Editing a nanobody against a cyanobacterial DUF1257 protein

Target, a DUF1257 domain-containing protein from Cyanophyceae: MSHFNTFRSKLTDIAILQDSLRQLGFVVQTDAMVRGSNCQHVRADIVAVLEGGYDMGWSQNEDGSLDLITDLWGMARKHDMSQLLNAINQKYAVYQTLAAVQRPGLQNATVKLVTQS

Starting nanobody: QVQLVESGGGSVQPGESLRLSCQASGRISDLVGVAWYRQAPGKQRELVARITAENLKFYGDSAWGRFTISRDNTRNTVYLQMTSLNVEDTAVYYCNGRLLPPNPYDDFIEYWGRGTQVTVSS

Computed backbone of the complex, before any changes:
């Protein structure tokens, strides 16, 4: 029927993942459907919308870990999955570090997110 | 404002090649993604290829295996190398750029060029 697979990832912070995906240029949707083969789809907490009719989704487990949900067969025909996942993990690590420097006692000044006008 | 200017379109015969260029008025590395779309008369606009600032590349079904997207930050330009062209590739090709807005949770700011015509005919 469908080829959706679920993989436990090392990622735990859904907001950091969202920021990372957007910085990589993906459209990000929350509480949305992950597209797969034959117009099938599975719900996820966060979805990176990809070209070619297949998406990547993540859903948070009770222990805080994020499971990757994707139609691996469809995705592998369209994308270099290793390159894609490596880019996401690298960007996540950068944004995780940025979030850490916002903790009290790590900075001389209150750090605010970039003011938007 | 970022302006995107396409060039390199023209008329060719089936089997020939063309290279399209998209030059940005600002630094192209400030865009989180640059893409080529195309639209033939009476058809919906479709993605041809996208390249991110991290050099990730994505291709639409019609382009896979025949077209290559690349970026030259020194020339502030994104290229689309098209090979093995056929009549179904006839369309206006548009450059699209995505900029992350000041509020990172808002939709991307998107910029579009005016397009360049590619015509493949015998």
């Amino acid at each position: 029927m469908s080829h959706f697979n679920t993989f436990r990832s090392k990622l735990t912070d859904i907001a950091i993942l969202q920021d990372s995906l957007r910085q990589l240029g993906f459209v990000v949707q929350t509480d949305a459907m992950v597209r797969g083969s034959n117009c099938q789809h599975v719900r996820a907490d966060i979805v990176a919308v990809l070209e070619g009719g297949y998406d990547m989704g993540w859903s948070q487990n009770e222990d805080g870990s994020l499971d990757l949900i994707t139609d691996l067969w469809g995705m592998a025909r369209k994308h270099d999955m290793s390159q894609l996942l490596n880019a996401i993990n690298q960007k996540y690590a950068v944004y995780q570090t940025l979030a850490a420097v916002q903790r009290p006692g790590l900075q001389n000044a209150t750090v605010k997110l970039v003011t938007q006008s | 404002q970022v302006q995107l200017v396409e060039s390199g379109g023209g008329s060719v015969q089936p089997g020939e090649s063309l290279r399209l260029s998209c030059q940005a008025s600002g630094r192209i590395s400030d865009l989180v993604g640059v893409a080529w779309y195309r639209q033939a008369p009476g058809k919906q606009r479709e993605l041809v290829a996208r390249i991110t600032a991290e050099n990730l590349k994505f291709y639409g079904d019609s382009a896979w295996g025949r077209f290559t997207i690349s970026r030259d930050n020194t020339r502030n330009t994104v290229y689309l190398q098209m090979t093995s062209l056929n009549v179904e590739d006839t369309a206006v090709y548009y450059c699209n750029g995505r900029l992350l807005p000041p509020n990172p949770y808002d939709d991307f700011i998107e910029y579009w060029g005016r397009g360049t015509q590619v015509t493949v005919s015998s």

The site ran from the target's helical Arg22–Leu24 into the Gly25–Val27 loop, taking in Glu51 and residues from Lys78 to Lys91. The binder's CDR1 and CDR3 lay near the first stretch, while CDR2 and the framework covered the rest. Numbering is sequential, not by an antibody scheme. All structures and binding outcomes here were computed, and none was measured. Each mutant was built on the reference, the best design so far.

1. With Leu100Met + Asp107Thr + Phe108Leu, engagement with the target was predicted to be severely impaired. Leu100 had rested on target Arg22 and Gln23, and Phe108 on target Arg22 and Gly25–Val27, while Asp107 contributed little. No reliable complex emerged, so losing the broad aromatic ring was only one possible cause.

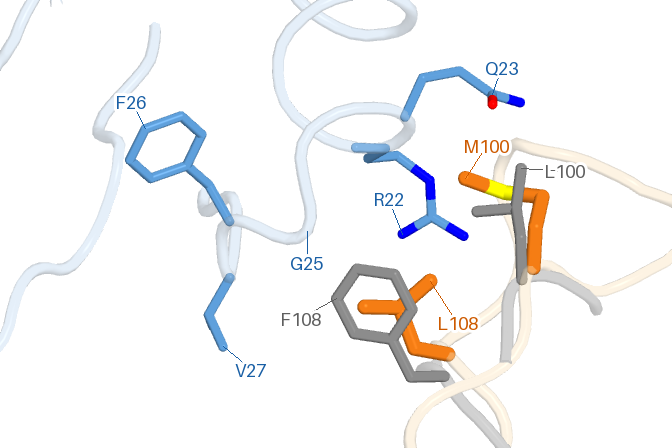
Phe108Leu and Leu100Met near target Arg22, Gln23 and Gly25–Val27, with old side chains gray, new ones orange and target residues blue. Throughout, dashed lines are the polar contacts of just the one model drawn; the text counts only contacts that most of the models share.

2. Val32Tyr + Pro104Trp + Asp106Glu: predicted binding deteriorated sharply. Val32 had sat against target Gln23 and Gly25, and positions 104 and 106 had made backbone hydrogen bonds to target Arg22. The mutant could not be placed with confidence; two bulky rings may have crowded this region.

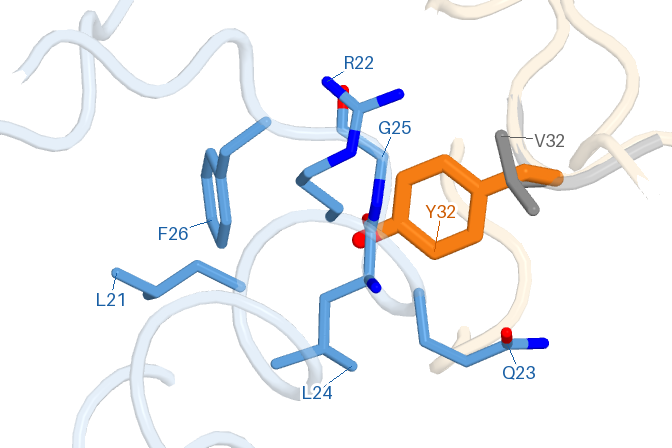
Val32Tyr overlaid on the reference pose beside target Leu21–Phe26.

3. The binder with Thr52Trp + Leu100Val was predicted to outbind the reference. Thr52 had only grazed target Leu24, whereas Trp52 lay against target Gly25, Phe26 and Glu51 and hydrogen-bonded to the Gly25 backbone. The shorter Val100 loosened its hold on target Arg22 and Gln23. The indole, offering both a broad face and a hydrogen-bond donor, seemed the likelier contributor, though it was not isolated. Both edits were carried forward.

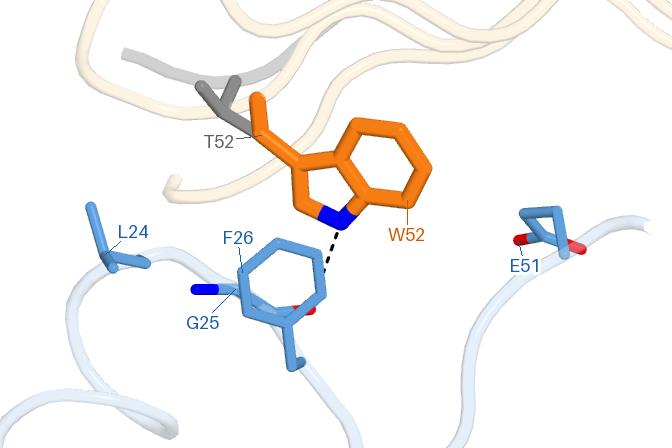
Thr52Trp with target Leu24, Gly25, Phe26 and Glu51.

4. The binder bearing Val32Leu + Leu56Thr + Tyr105Met fell far below the reference in the prediction. Leu56 had covered target Phe26, Gln83, Leu84 and Ala87, a largely nonpolar patch that a small, polar threonine would probably fill poorly. Val32 had touched target Gly25, and Tyr105 target Gln18. No dependable pose was available to separate the effects.

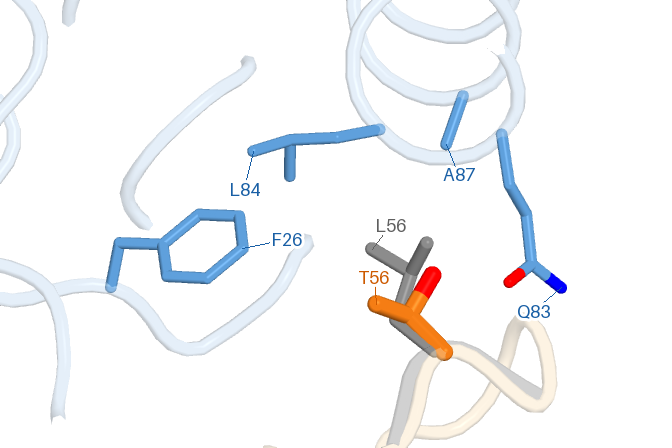
Leu56Thr overlaid on the reference pose near target Phe26, Gln83, Leu84 and Ala87.

5. With Gly33Ser + Arg98Lys + Asn103Leu, engagement was expected to be enhanced. Asn103 had made no lasting contact, but Leu103 reached target Asp19, Gln23 and Tyr95. Lys98 kept the arginine's hydrogen bond to the target Gly25 backbone, and position 33 stayed off the interface. The pose shifted, moving Trp52's hydrogen bond to the target Leu24 backbone. The added packing may have helped, and this mutant became the reference.

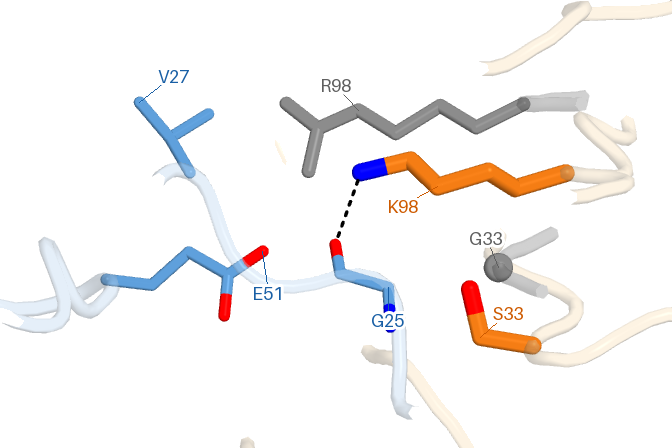
Arg98Lys and Gly33Ser with target Gly25, Val27 and Glu51.

6. Val32Leu + Asn55Gly + Leu103Asn: modelled binding dropped steeply. Position 32 moved from target Leu24 to Gly25, and Asn103 gave up the leucine's packing. Position 55 only brushed target Gln83 either way. CDR3 gained contacts with target Arg22 but lost those from Val100 and Pro101 to target Gln23.

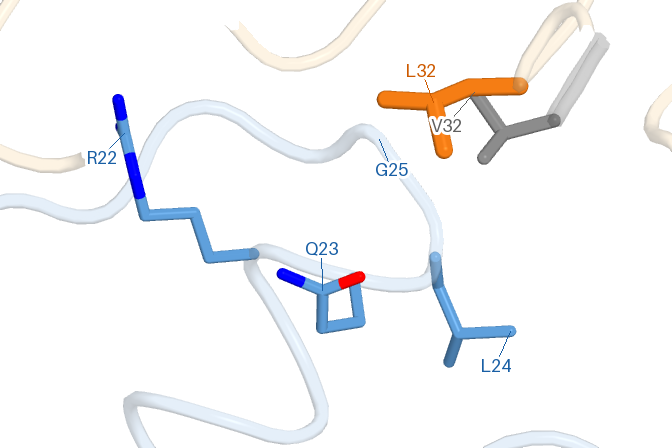
Val32Leu beside target Arg22–Gly25.

7. The binder with Val32Leu + Leu103Asn was computed to bind much less well than the reference. Again Leu32 lay on target Gly25, Asn103 was disengaged and the same target Gln23 contacts disappeared, here with a shifted pose. The previous loss therefore did not require Asn55Gly, although these two edits remained entangled.

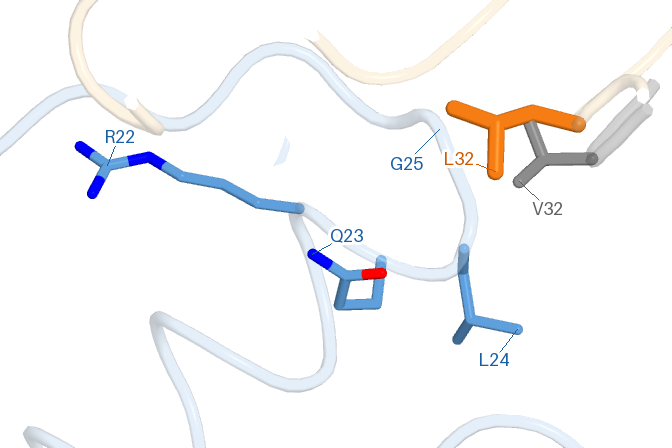
Val32Leu near target Arg22, Gln23, Leu24 and Gly25.

8. The binder bearing Val32Asn + Leu56Asn + Val100Ser badly underperformed the reference in the model. Asn32 and Ser100 hydrogen-bonded to the backbones of target Gln23 and Arg22, respectively, but Asn56 no longer reached target Ala87. The backbone bonds made by Trp52 and Lys98 vanished, as did Glu54's salt bridge to target Lys91. The new polar contacts apparently could not repay those losses.

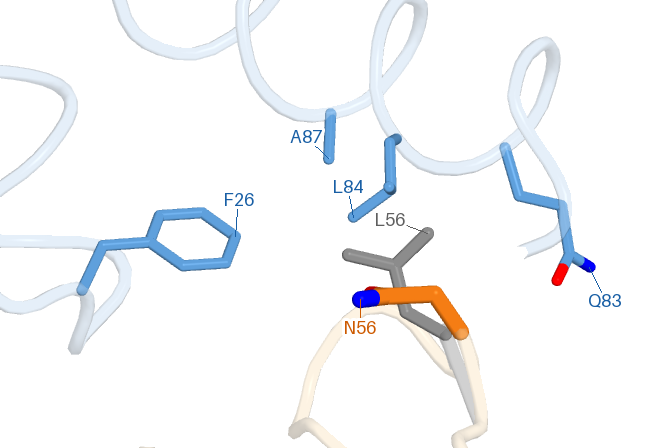
Leu56Asn with target Phe26, Gln83, Leu84 and Ala87.

9. With Val32Tyr + Trp52Val + Lys98Thr, engagement was predicted to be greatly weakened, and no credible pose was found. Valine could not supply the indole's hydrogen bond to target Leu24 or its broad contact with target Phe26. Threonine was probably too short to reach target Gly25, and tyrosine may have been too large where Val32 met target Leu24.

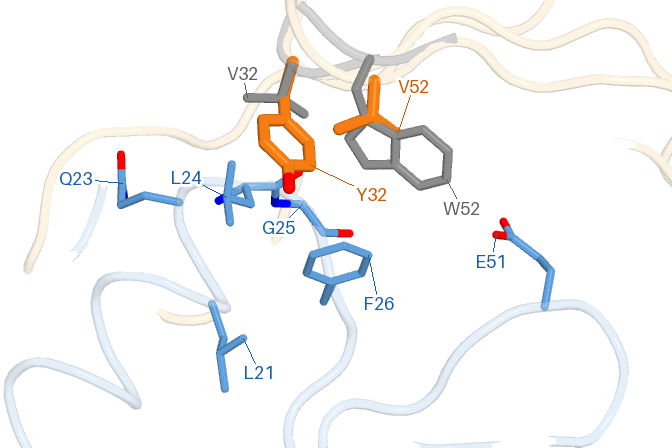
Val32Tyr and Trp52Val overlaid on the reference pose near target Leu21, Gln23–Phe26 and Glu51.

10. Arg50Ala + Asp106Pro: predicted binding fell far short of the reference. Alanine removed the charge and length that had let Arg50 pair with target Glu51. Asp106 had no stable contact, but proline could have constrained CDR3. Without a trustworthy pose, either explanation stayed open.

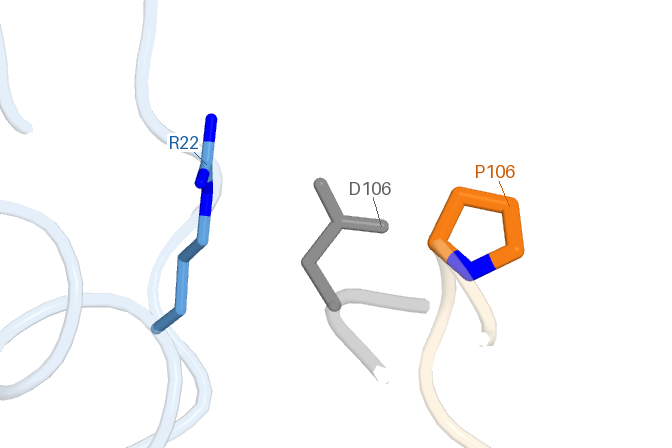
Asp106Pro overlaid on the reference pose near target Arg22.

11. The binder with Phe58Arg + Phe108Thr was expected to bind far more weakly than the reference. Phe58 had lain against target Glu51, Gly52 and His79, whereas Phe108 only skimmed target Val27. The mutant found no convincing placement. Arginine might have been an awkward replacement for a flat, neutral ring so near target Lys78.

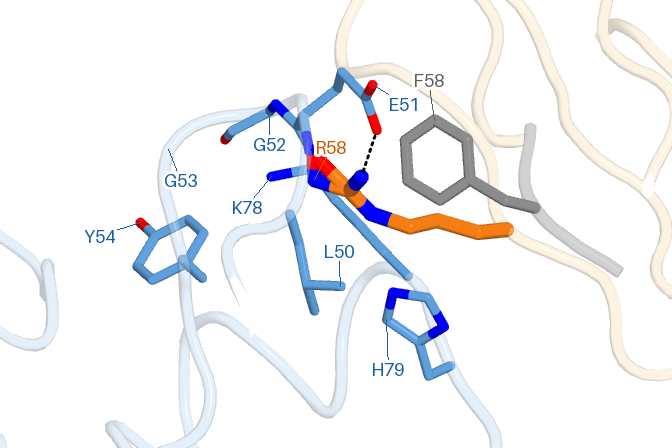
Phe58Arg with target Leu50–Tyr54, Lys78 and His79.

12. The binder bearing Phe58Ile + Tyr105Asn + Asp106Glu fared much worse than the reference in the calculation. The pose shifted, and Ile58 retained target His79 but lost Glu51 and Gly52. Position 105 stayed marginal, and Glu106 gained a backbone hydrogen bond to target Arg22. With the preceding mutant, this suggested that position 58 benefited from a ring, beyond simple hydrophobicity.

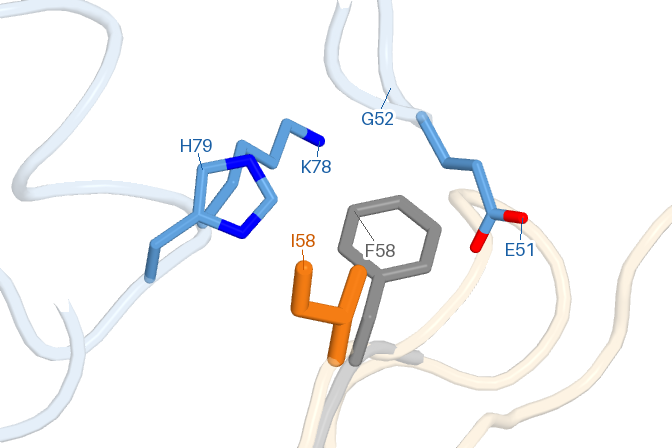
Phe58Ile with target Glu51, Gly52, Lys78 and His79.

13. With Asp30Arg + Asn55His + Asp106Gly, modelled engagement was strongly impaired. Positions 30 and 106 had no persistent contact before or after, and 55 still just grazed target Gln83, so local contacts did not explain the result. Elsewhere, Trp52 lost its backbone bond, and Glu54 lost target Leu24 and Lys91.

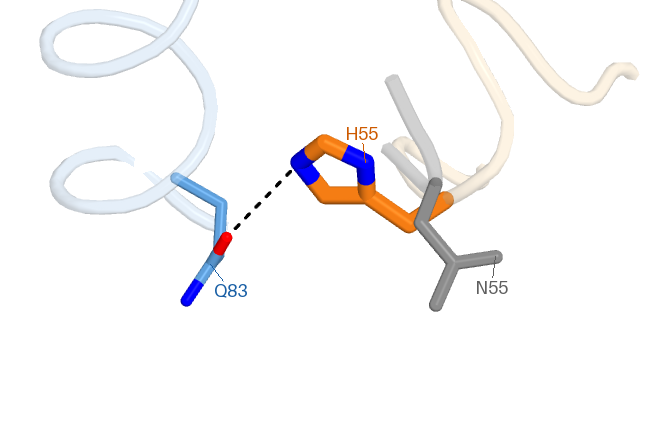
Asn55His beside target Gln83.

14. Trp52Thr + Val100Leu + Leu103Asn: computed binding declined steeply. These reversions gave up Trp52's hydrogen bond and packing on target Phe26, along with Leu103's contacts, while Leu100 still met target Gln23. The pose shifted and Lys98 let go of target Gly25. Ser33 and Lys98, the only remaining changes from the start, evidently could not sustain the predicted gains alone.

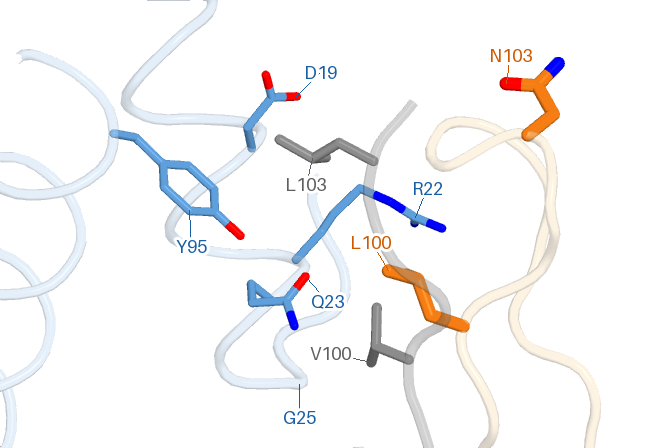
Val100Leu and Leu103Asn with target Asp19, Arg22, Gln23, Gly25 and Tyr95.

15. The binder with Arg27Lys + Val32Phe + Arg50Lys was predicted to lag far behind the reference. Position 27 remained out of contact, and Lys50 preserved the salt bridge to target Glu51. Phe32, however, sat on target Gly25 instead of Leu24, and the shifted pose lost the Glu54 salt bridge and Lys98 hydrogen bond. Bulk at 32 was a plausible culprit.

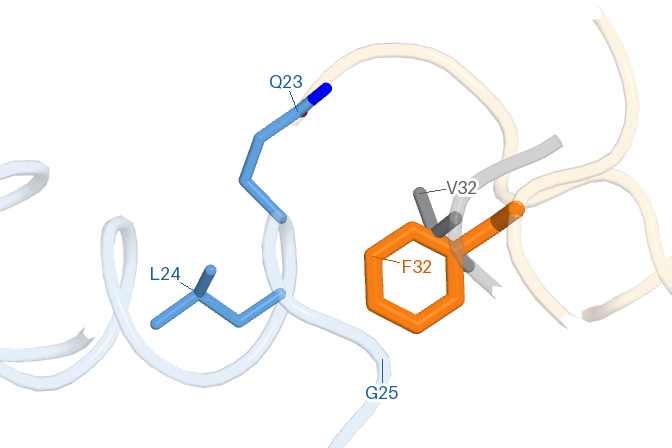
Val32Phe beside target Gln23, Leu24 and Gly25.

16. The binder bearing Asp30Tyr + Asp106Lys performed about like the reference in the prediction. Neither position held a steady contact before or after, which probably explained the tolerance of an added ring and a charge reversal. The reference was retained.

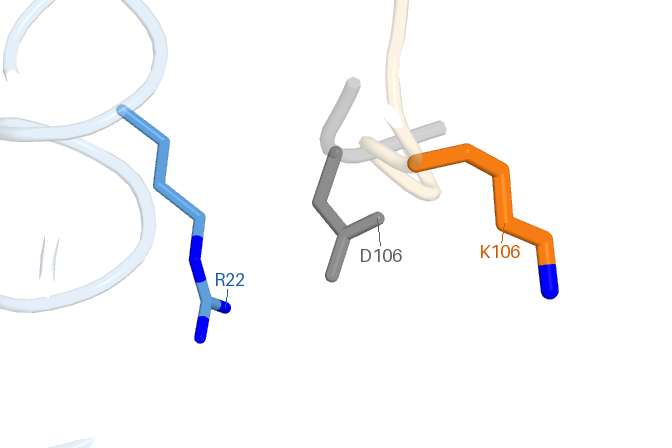
Asp106Lys near target Arg22.

17. With Pro102Ser + Leu103Ser + Glu110His, engagement was predicted to improve. Ser103 traded the leucine's packing for a backbone hydrogen bond to target Arg22, which Val100, Asp106 and Phe108 also now engaged. Position 102 lost its faint contact with target Gln23, Pro101 lost its bond there, and 110 stayed clear of the target. Removing a proline may have let CDR3 settle around target Arg22; in any case, leucine at 103 was not essential. All three edits were kept.

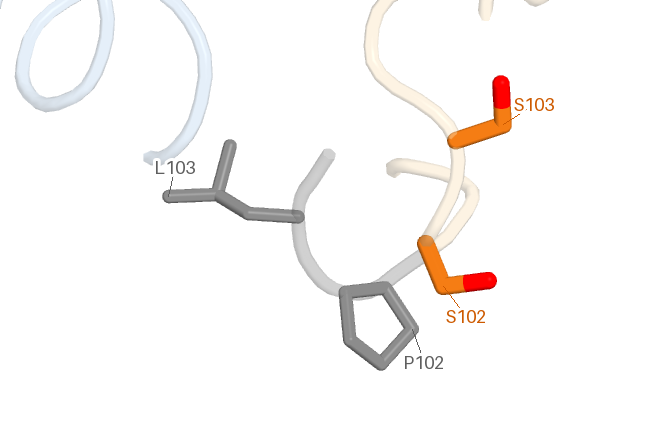
Leu103Ser and Pro102Ser, with the earlier binder overlaid on the mutant's pose and no target residue near enough to draw.

That last mutant was the best overall, with a confidently modelled interface and predicted binding far better than the start. It carried Gly33Ser + Thr52Trp + Arg98Lys + Leu100Val + Pro102Ser + Asn103Ser + Glu110His.

Final sequence: QVQLVESGGGSVQPGESLRLSCQASGRISDLVSVAWYRQAPGKQRELVARIWAENLKFYGDSAWGRFTISRDNTRNTVYLQMTSLNVEDTAVYYCNGKLVPSSPYDDFIHYWGRGTQVTVSS

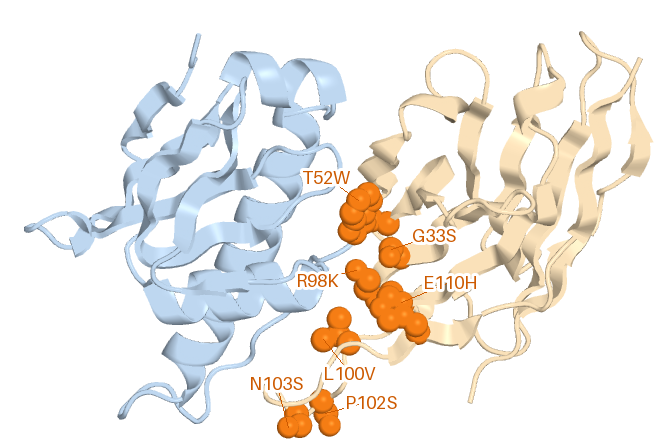
The final complex, with the target pale blue, the binder pale orange and side chains changed from the start as orange spheres.

For this target, the predictions favored a binder that combined nonpolar cover with hydrogen bonds to exposed backbone. Trp52 covered target Phe26 and bonded to the Leu24 backbone, while a long donor, Lys98, reached target Gly25. Leu56 suited target Gln83, Leu84 and Ala87, and aromatic Phe58 suited target Gly52 and His79. Complementary charges completed this face: binder Arg50, Glu54 and Asp61 paired with target Glu51, Lys91 and Lys78, respectively. In CDR3, the preferred arrangement gathered Val100, Phe108 and backbone bonds from Ser103 and Asp106 around target Arg22.

The predictions argued against replacing compact Val32 with larger or polar residues, making 56 polar, removing the rings at 52, 58 or 108, stripping the charge from 50, or returning 103 to asparagine. Because every mutant combined edits, these were recurring or chemically plausible preferences, with no single residue's contribution established.